The target was the Mu-like prophage I protein from Thermodesulfobacteriota.

Target sequence: MLIENNVLTVDGHTEELPRLATPGVVRVWKVPTEYRESGYFVSVQAAGKPMELPACAANEMQFVGEAELAPADDAALDQVKKEKLSQVLVASDAAMAALSSRYSEHEKLSWPKQEQEAKALQADPEAPAPLLRGIAATRGITLEALQAKVLANVGASEAATAFILGTQQKYEDEIAAATTIEEVQQVVPIFEMPE

Starting minibinder: MFLVDDPEGDVLRLVVVFGGDTFYYVEYDREDHILRVYEIDEEEAEEFLRENEEKVREAFSKLKEYSEVLRSLIKQIIAIILPR

In silico complex, binder last:
């Protein structure tokens, strides 16, 4: 069997091989044409990936051989990684925007101060809290009820943010670990929020 | 051997034990008819079984439907993983 320019040739059969970032192993079996029309099963194993085997009867297949597969152009893999990373970041930013869109801009601008006052009251019930006291008075509710609501909202917001960031970093790790263009292309960034 | 079938997927998953201390996680891709074989340790095998307990019971309820496929897969795995 022969490999030239990422093309395998075995006894008149030709097949284009996956492009790898690091050296890999090509394995070839002769198999029944009912299983594969070509009469051959070609497996390419990259570093850290499972061995792929033909799922046909063992007594109807014959191992032909194995050979090294040289890595593809580094620039092509790096470019595909950069493009996928950009997609992950865009999806992450969209998820953050969806999280924050439930509130008016002036609500979002006052949240840091509301949180600060709620936490100060948690540490010292006599702390000044002019924003929360004003809101509670206007709404006709207790300061304690408003404080509890603000702290619960902060907790929920922090949990959602941690999920989005953690999910983004998970995809970034998957892209970094990928060794083939195909592996990078399999990363589909999905940011489904927990309730 | 422990079989997990994803009713919505094209992949049948199983864990195979040989010799009492050698463990393989195997994915059978029904669409492409390919076996993907990973060697795993006992802790990984136990975690797989723990995480998939409900799906393992579902696969057993469908055992008659898969008996011919399972027998073929077992023969392929044995012949390839334990050669000679």
């Amino acid at each position: 069997m022969l490999i030239e320019n990422n093309v395998l040739t075995v006894d008149g059969h030709t097949e284009e091989l996956p492009r790898l970032a690091t050296p890999g192993v090509v394995r070839v079996w002769k198999v029944p044409t009912e299983y594969r029309e070509s009469g051959y099963f070609v497996s390419v194993q990259a570093a850290g990936k499972p061995m792929e085997l033909p799922a046909c009867a063992a007594n109807e297949m014959q191992f032909v051989g194995e050979a090294e597969l040289a890595p593809a152009d580094d620039a092509a893999l790096d470019q595909v990684k950069k493009e996928k990373l950009s997609q992950v970041l865009v999806a992450s930013d969209a998820a953050m925007a969806a999280l924050s869109s439930r509130y008016s801009e002036h609500e979002k601008l006052s949240w840091p101060k509301q949180e600060q006052e709620a936490k100060a009251l948690q540490a010292d019930p006599e702390a000044p809290a002019p924003l929360l006291r004003g809101i509670a008075a206007t709404r006709g509710i207790t300061l304690e009820a408003l404080q509890a609501k603000v702290l619960a909202n902060v907790g929920a917001s922090e949990a959602a943010t941690a999920f989005i960031l953690g999910t983004q970093q998970k995809y970034e790790d998957e892209i970094a670990a990928a060794t083939t263009i195909e592996e990078v292309q399999q990363v589909v960034p999905i940011f489904e929020m927990p309730e | 051997m422990f079989l997990v079938d994803d009713p919505e997927g094209d992949v049948l998953r199983l864990v195979v034990v040989f010799g009492g201390d050698t463990f393989y996680y195997v994915e059978y891709d029904r669409e492409d008819h390919i076996l993907r074989v990973y060697e795993i340790d006992e802790e990984e095998a136990e975690e797989f079984l723990r995480e998939n307990e409900e799906k393992v019971r579902e696969a057993f309820s469908k055992l008659k439907e898969y008996s011919e496929v399972l027998r073929s897969l077992i023969k392929q795995i044995i012949a390839i993983i334990l050669p000679r």

All structures and effects described here are a structural model's predictions, unverified by experiment.

The first mutant combined Y38W and F60M. Binder Y38, on the third strand, lay against target P50, while F60, in the first helix, had no steady target contact. In this variant, the predicted interaction was strengthened, and it became the parent. W38 still rested on P50, and M60 made no lasting contact. A broader ring may cover proline better, though the two substitutions were not tested separately.

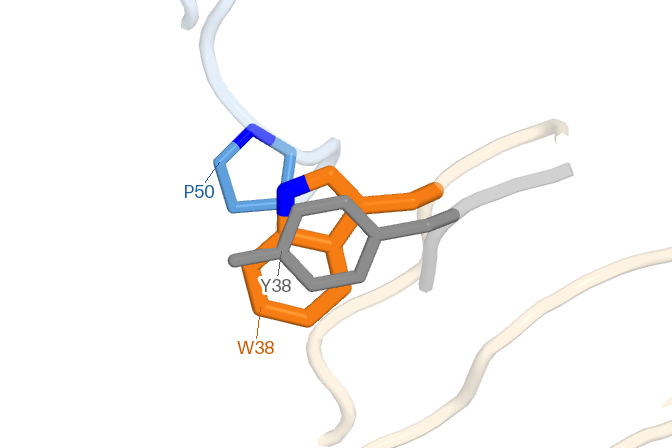
Y38W beside target P50, with the old side chain in gray, the new one in orange and target residues in blue. Only one of the repeated predictions is pictured each time, with dashes for its possible hydrogen bonds; a bond that most other predictions lack is treated as absent in the text.

Next came I34M and W38F, both on the third strand. Binder I34 packed against target F41 and E52, and W38 against P50. Predicted affinity fell relative to the parent, which was kept. Both new side chains retained those partners and binder V37 gained contact with target L53, but the backbone hydrogen bond between binder H33 and target A55 disappeared. Flexible methionine may have supported the strand less well, or the smaller ring covered less of P50.

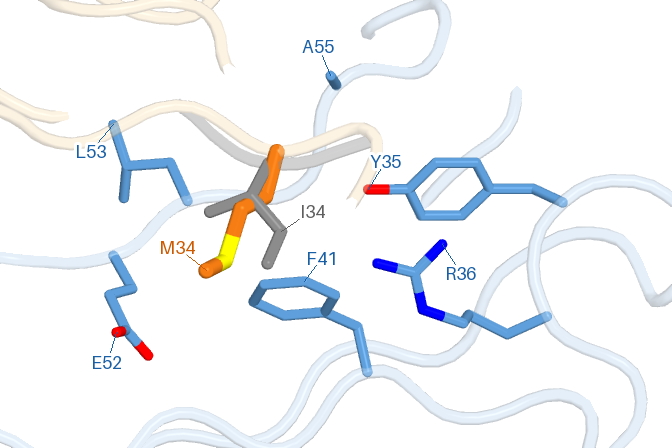
I34M with target Y35, F41, E52 and A55.

Another mutant carried D6E, H33G and I81A. Binder H33 touched target Y35 and paired its backbone with A55; neither D6, in a loop, nor I81, in the second helix, made steady contact. These substitutions sharply reduced predicted affinity and were discarded. The model could not place the mutant reliably, so there were no contacts to explain the loss.

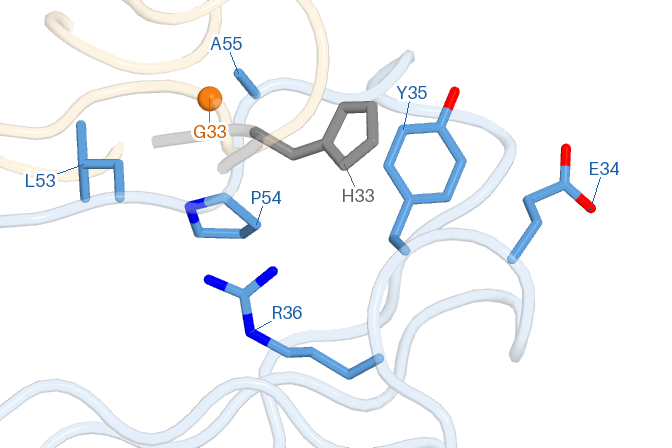
H33G overlaid on the parent's pose, near target Y35 and A55.

D32E, H33Y and W38K were tried together. Binder D32, in the loop before the third strand, made a backbone hydrogen bond with target R36, while H33 met target Y35 and A55, and W38 covered P50. Modelled binding went down, and the parent stayed. The new residues kept those contacts, with Y33 adding a backbone hydrogen bond to target Y35, but binder R36 came off P50. Lysine plausibly made a poorer cover for proline than tryptophan.

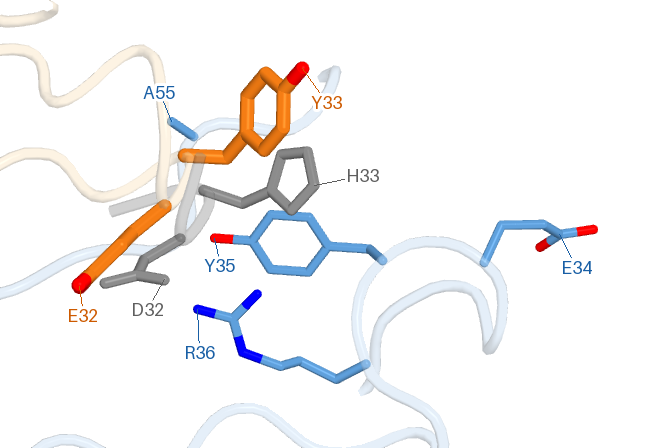
H33Y and D32E with target Y35, R36 and A55.

R36D and V37I altered the middle of the third strand. Binder R36 lay against target P50 and E52 and formed a salt bridge with the latter, while V37 paired its backbone with target M51. The predicted effect was much weaker binding, and both were dropped. No trustworthy pose emerged. Aspartate would replace the salt bridge with repulsion from E52, although V37I may also have contributed.

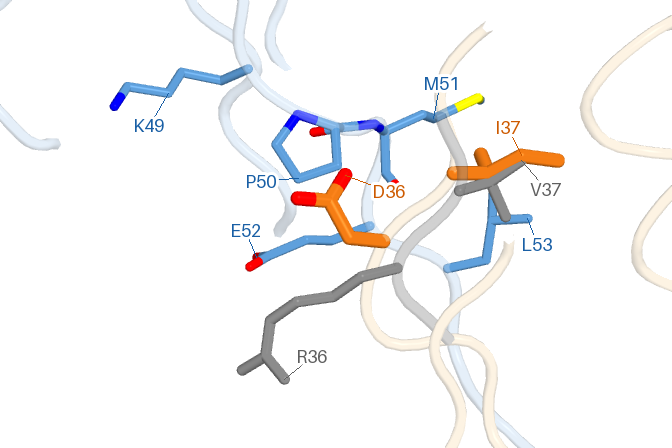
R36D and V37I overlaid on the parent's pose, beside target P50, M51 and E52.

The next pair was I34E and L73F. Binder I34 sat against target F41 and E52, and L73, in the second helix, touched A55. In this binder, the pair greatly reduced predicted binding and was not kept. E34 still reached F41 but put a negative charge near target E52, whose salt bridge with binder R36 vanished. F73 had no steady contact. Charge repulsion was a likely cause, perhaps compounded by the lost helix contact.

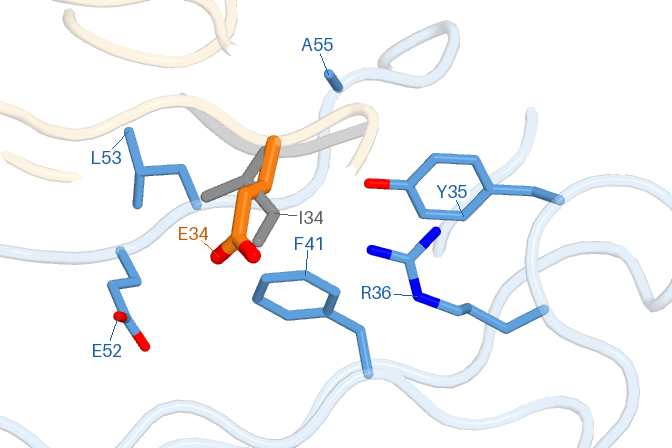
I34E with target F41 and E52.

H33G was then paired with L35V. Binder H33 contacted target Y35 and A55, while L35 paired its backbone with target L53 and packed against L53 and A55. The computed interaction was greatly weakened, leaving the parent in place. G33 made backbone hydrogen bonds to target Y35 and A55. V35 kept its backbone pairing but lost both packing contacts, and binder D32 lost its bond to target R36. Valine was probably too short to fill this spot.

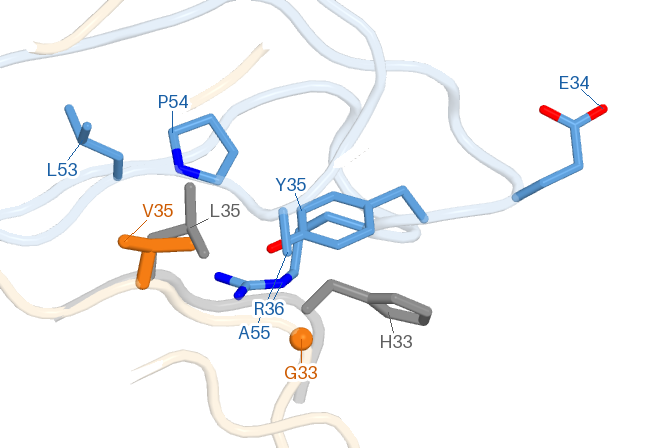
H33G and L35V with target Y35, R36, L53 and A55.

L35P, W38L and L73M followed. Binder L35 was hydrogen-bonded to target L53 and shared the A55 surface with L73, while W38 rested on P50. Expected affinity fell far below the parent's, and none was retained. The model found no convincing arrangement for the complex. Proline lacks a backbone NH and fits poorly in strands, so it may have broken the pairing with L53, though its effect was not isolated.

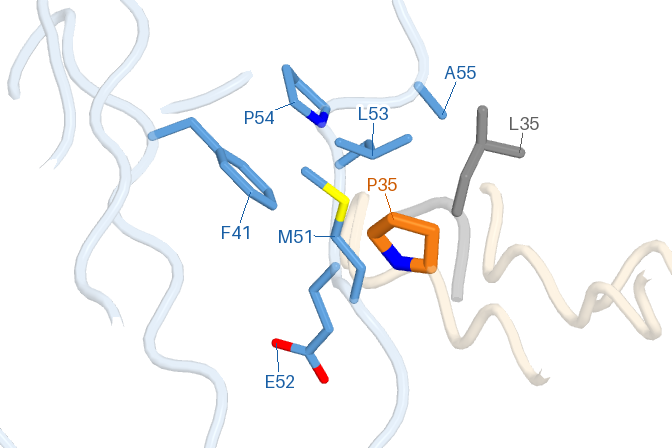
L35P overlaid on the parent's pose, near target L53, P54 and A55.

Y28F, V37A and Q76N spanned three structural elements. Binder Y28, on the second strand, touched target A55; V37 paired with M51; and Q76, in the second helix, touched A58. The substitutions cut predicted affinity sharply and were rejected. The docking was again too uncertain to interpret. Each made a side chain smaller, which might have loosened the binder's fold or its interface.

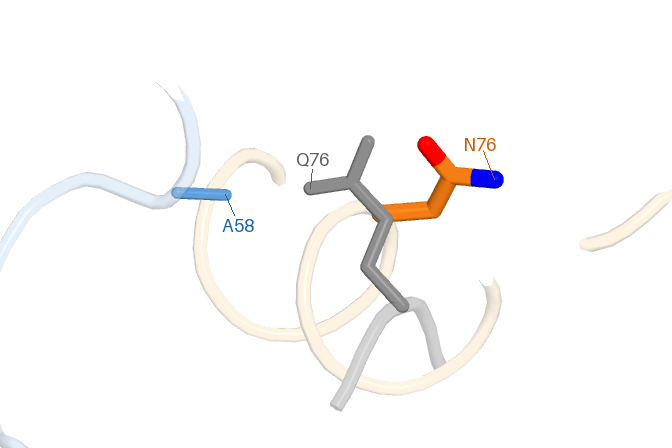
Q76N with target A58.

Another mutant combined H33G, L35F and I80Y. Binder H33 met target Y35 and A55, L35 lay against L53 and A55, and I80, in the second helix, had no steady contact in the parent. Predicted binding went up by a wide margin, making this the new parent. G33 hydrogen-bonded through the backbone to target Y35 and A55. F35 kept leucine's contacts and added target P54, while Y80 reached target W29 and F63.

More of the helix engaged too: binder S72 hydrogen-bonded to the backbone of target C56, K75 touched A58, and Q76 met L53. The two aromatic rings probably filled hydrophobic surface that the smaller side chains had left open. H33G had also appeared in two much poorer mutants, so it was unlikely to be sufficient alone, but the credit could not be divided.

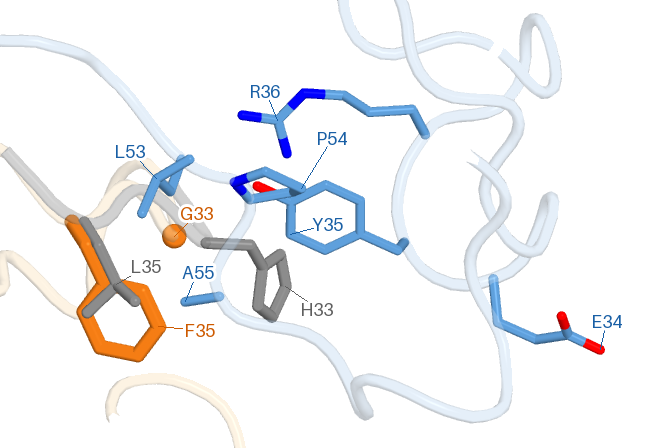
L35F and H33G with target Y35, L53, P54 and A55.

I34L and I81Y were made on this new parent. Binder I34 packed against target F41 and E52, and I81 now touched M51. The computed effect was far weaker binding, so neither was carried forward. Both replacements kept their partners, but binder Y80 left target W29, gaining contact with M51 and R27 and a hydrogen bond to R27. The bulky Y81 may have displaced its neighbor, and leucine may have suited the strand less well than isoleucine.

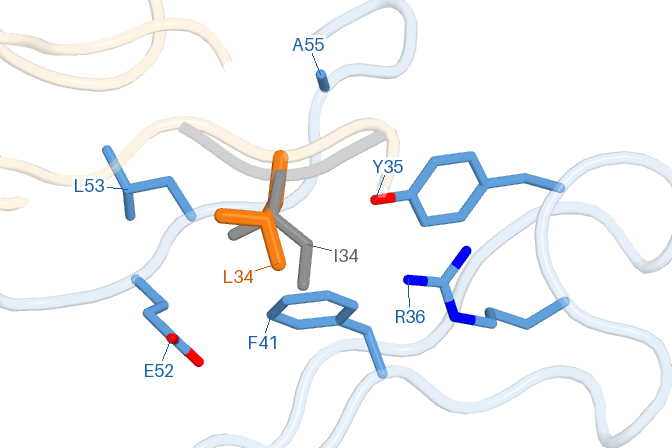
I34L with target F41 and E52.

Y80A and I81V shortened neighboring helix residues. Binder Y80 lay against target W29 and F63, and I81 against M51. Predicted binding was reduced, and the parent stood. A80 reached only M51, and V81 had no steady contact. Binder V37 gained packing with target M51 and L53, and V69 with A55, but S72 and K75 lost their contacts with target A58. This suggested that the larger side chains helped seat the helix.

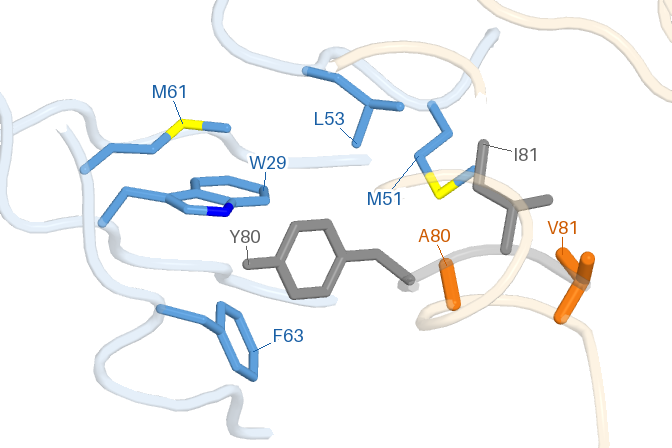
Y80A and I81V with target W29, M51 and F63.

W38R came with Q76I. Binder W38 covered target P50, while Q76 packed against L53 and M61 and hydrogen-bonded to the backbone of P54. The modelled interaction was weakened, and the mutant was set aside. R38 stayed on P50. I76 kept the packing and added A58, but could not make that hydrogen bond. Despite small gains elsewhere, binder F35 lost its packing on target L53 and P54, and S72 left A57. Glutamine's amide may have helped position the helix, although losing tryptophan could also have mattered.

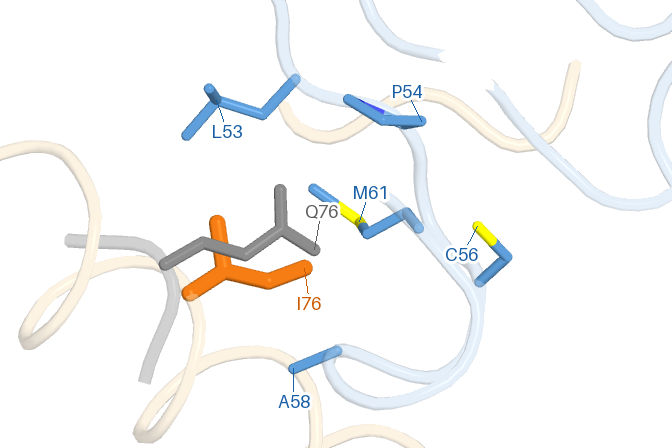
Q76I with target L53, P54, A58 and M61.

I34L was also paired with K75R. Binder I34 contacted target F41 and E52, and K75, on the second helix, touched A58. Predicted affinity fell steeply, so the parent was retained. L34 held F41 but lost E52. R75 stayed on A58, though binder S72 lost its hydrogen bond to that residue's backbone. Both mutants containing I34L fared much worse, hinting that isoleucine's beta-branched shape mattered, but each carried a second substitution.

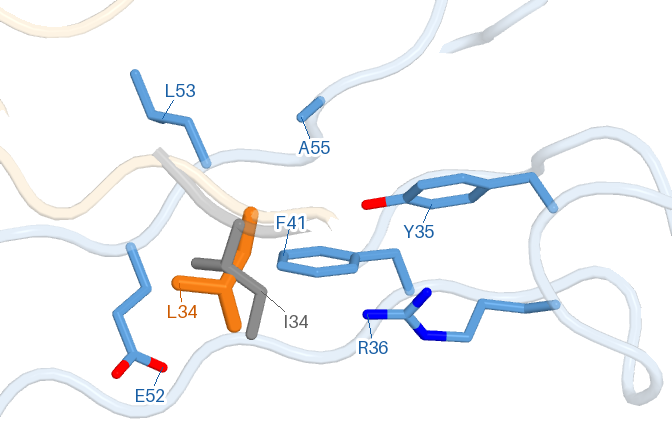
I34L shown with target F41, E52 and L53.

D32N, F35Y and K75L were introduced together. Binder D32 made a backbone hydrogen bond with target R36, F35 lay across L53, P54 and A55, and K75 touched A58. The combination reduced computed affinity and was not adopted. All three positions kept their contacts. Binder Q76 gained a hydrogen bond to the backbone of target C56 and Y80 reached L53, while S72 came off A57. These shifts did not clearly explain the decline; burying a hydroxyl or removing a negative charge near target R36 might have been costly.

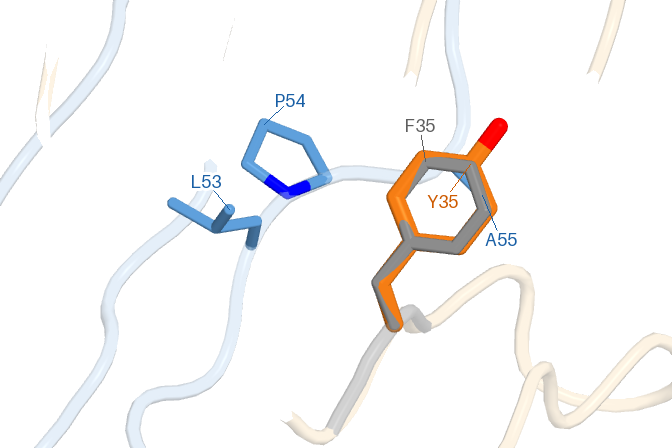
Binder F35Y with target L53, P54 and A55.

The best design overall carried Y38W, F60M, H33G, L35F and I80Y. It had a confidently modelled interface and was predicted to bind far better than the starting design.

Final sequence: MFLVDDPEGDVLRLVVVFGGDTFYYVEYDREDGIFRVWEIDEEEAEEFLRENEEKVREAMSKLKEYSEVLRSLIKQIIAYILPR

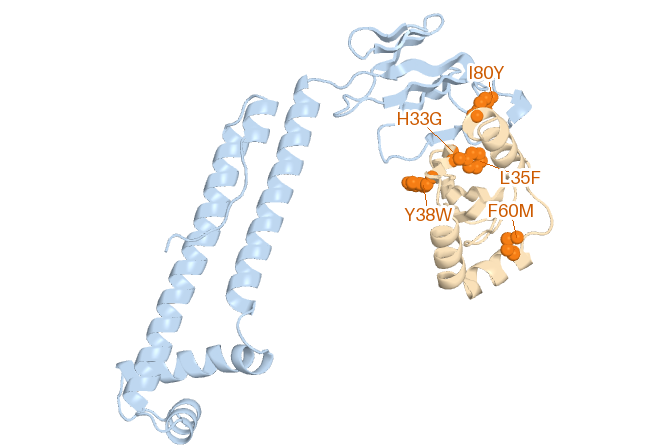
The final complex, with the target in pale blue, the binder in pale orange and the side chains that differ from the start as orange spheres.

For this target, the predictions favored a binder strand whose backbone at positions 33, 35 and 37 paired with target A55, L53 and M51. Glycine was enough at binder position 33. The preferred side chains along that strand were isoleucine at 34 against target F41 and E52, phenylalanine at 35 across L53, P54 and A55, arginine at 36 for the salt bridge to E52, and tryptophan at 38 over P50. Nearby, binder Y28 touched target A55, and D32 bonded to target R36.

On the second helix, the predictions favored an aromatic residue at binder position 80 reaching target W29 and F63, with I81 against M51. Binder S72 and Q76 supplied hydrogen bonds to the target backbone at P54, C56 and A58, and K75 rested on A58. Since substitutions always came in groups, the cautions are inferences too: the predictions argued against acidic residues near target E52, proline or a short side chain at binder position 35, replacing I34 or W38, and trimming the helix at 80 and 81.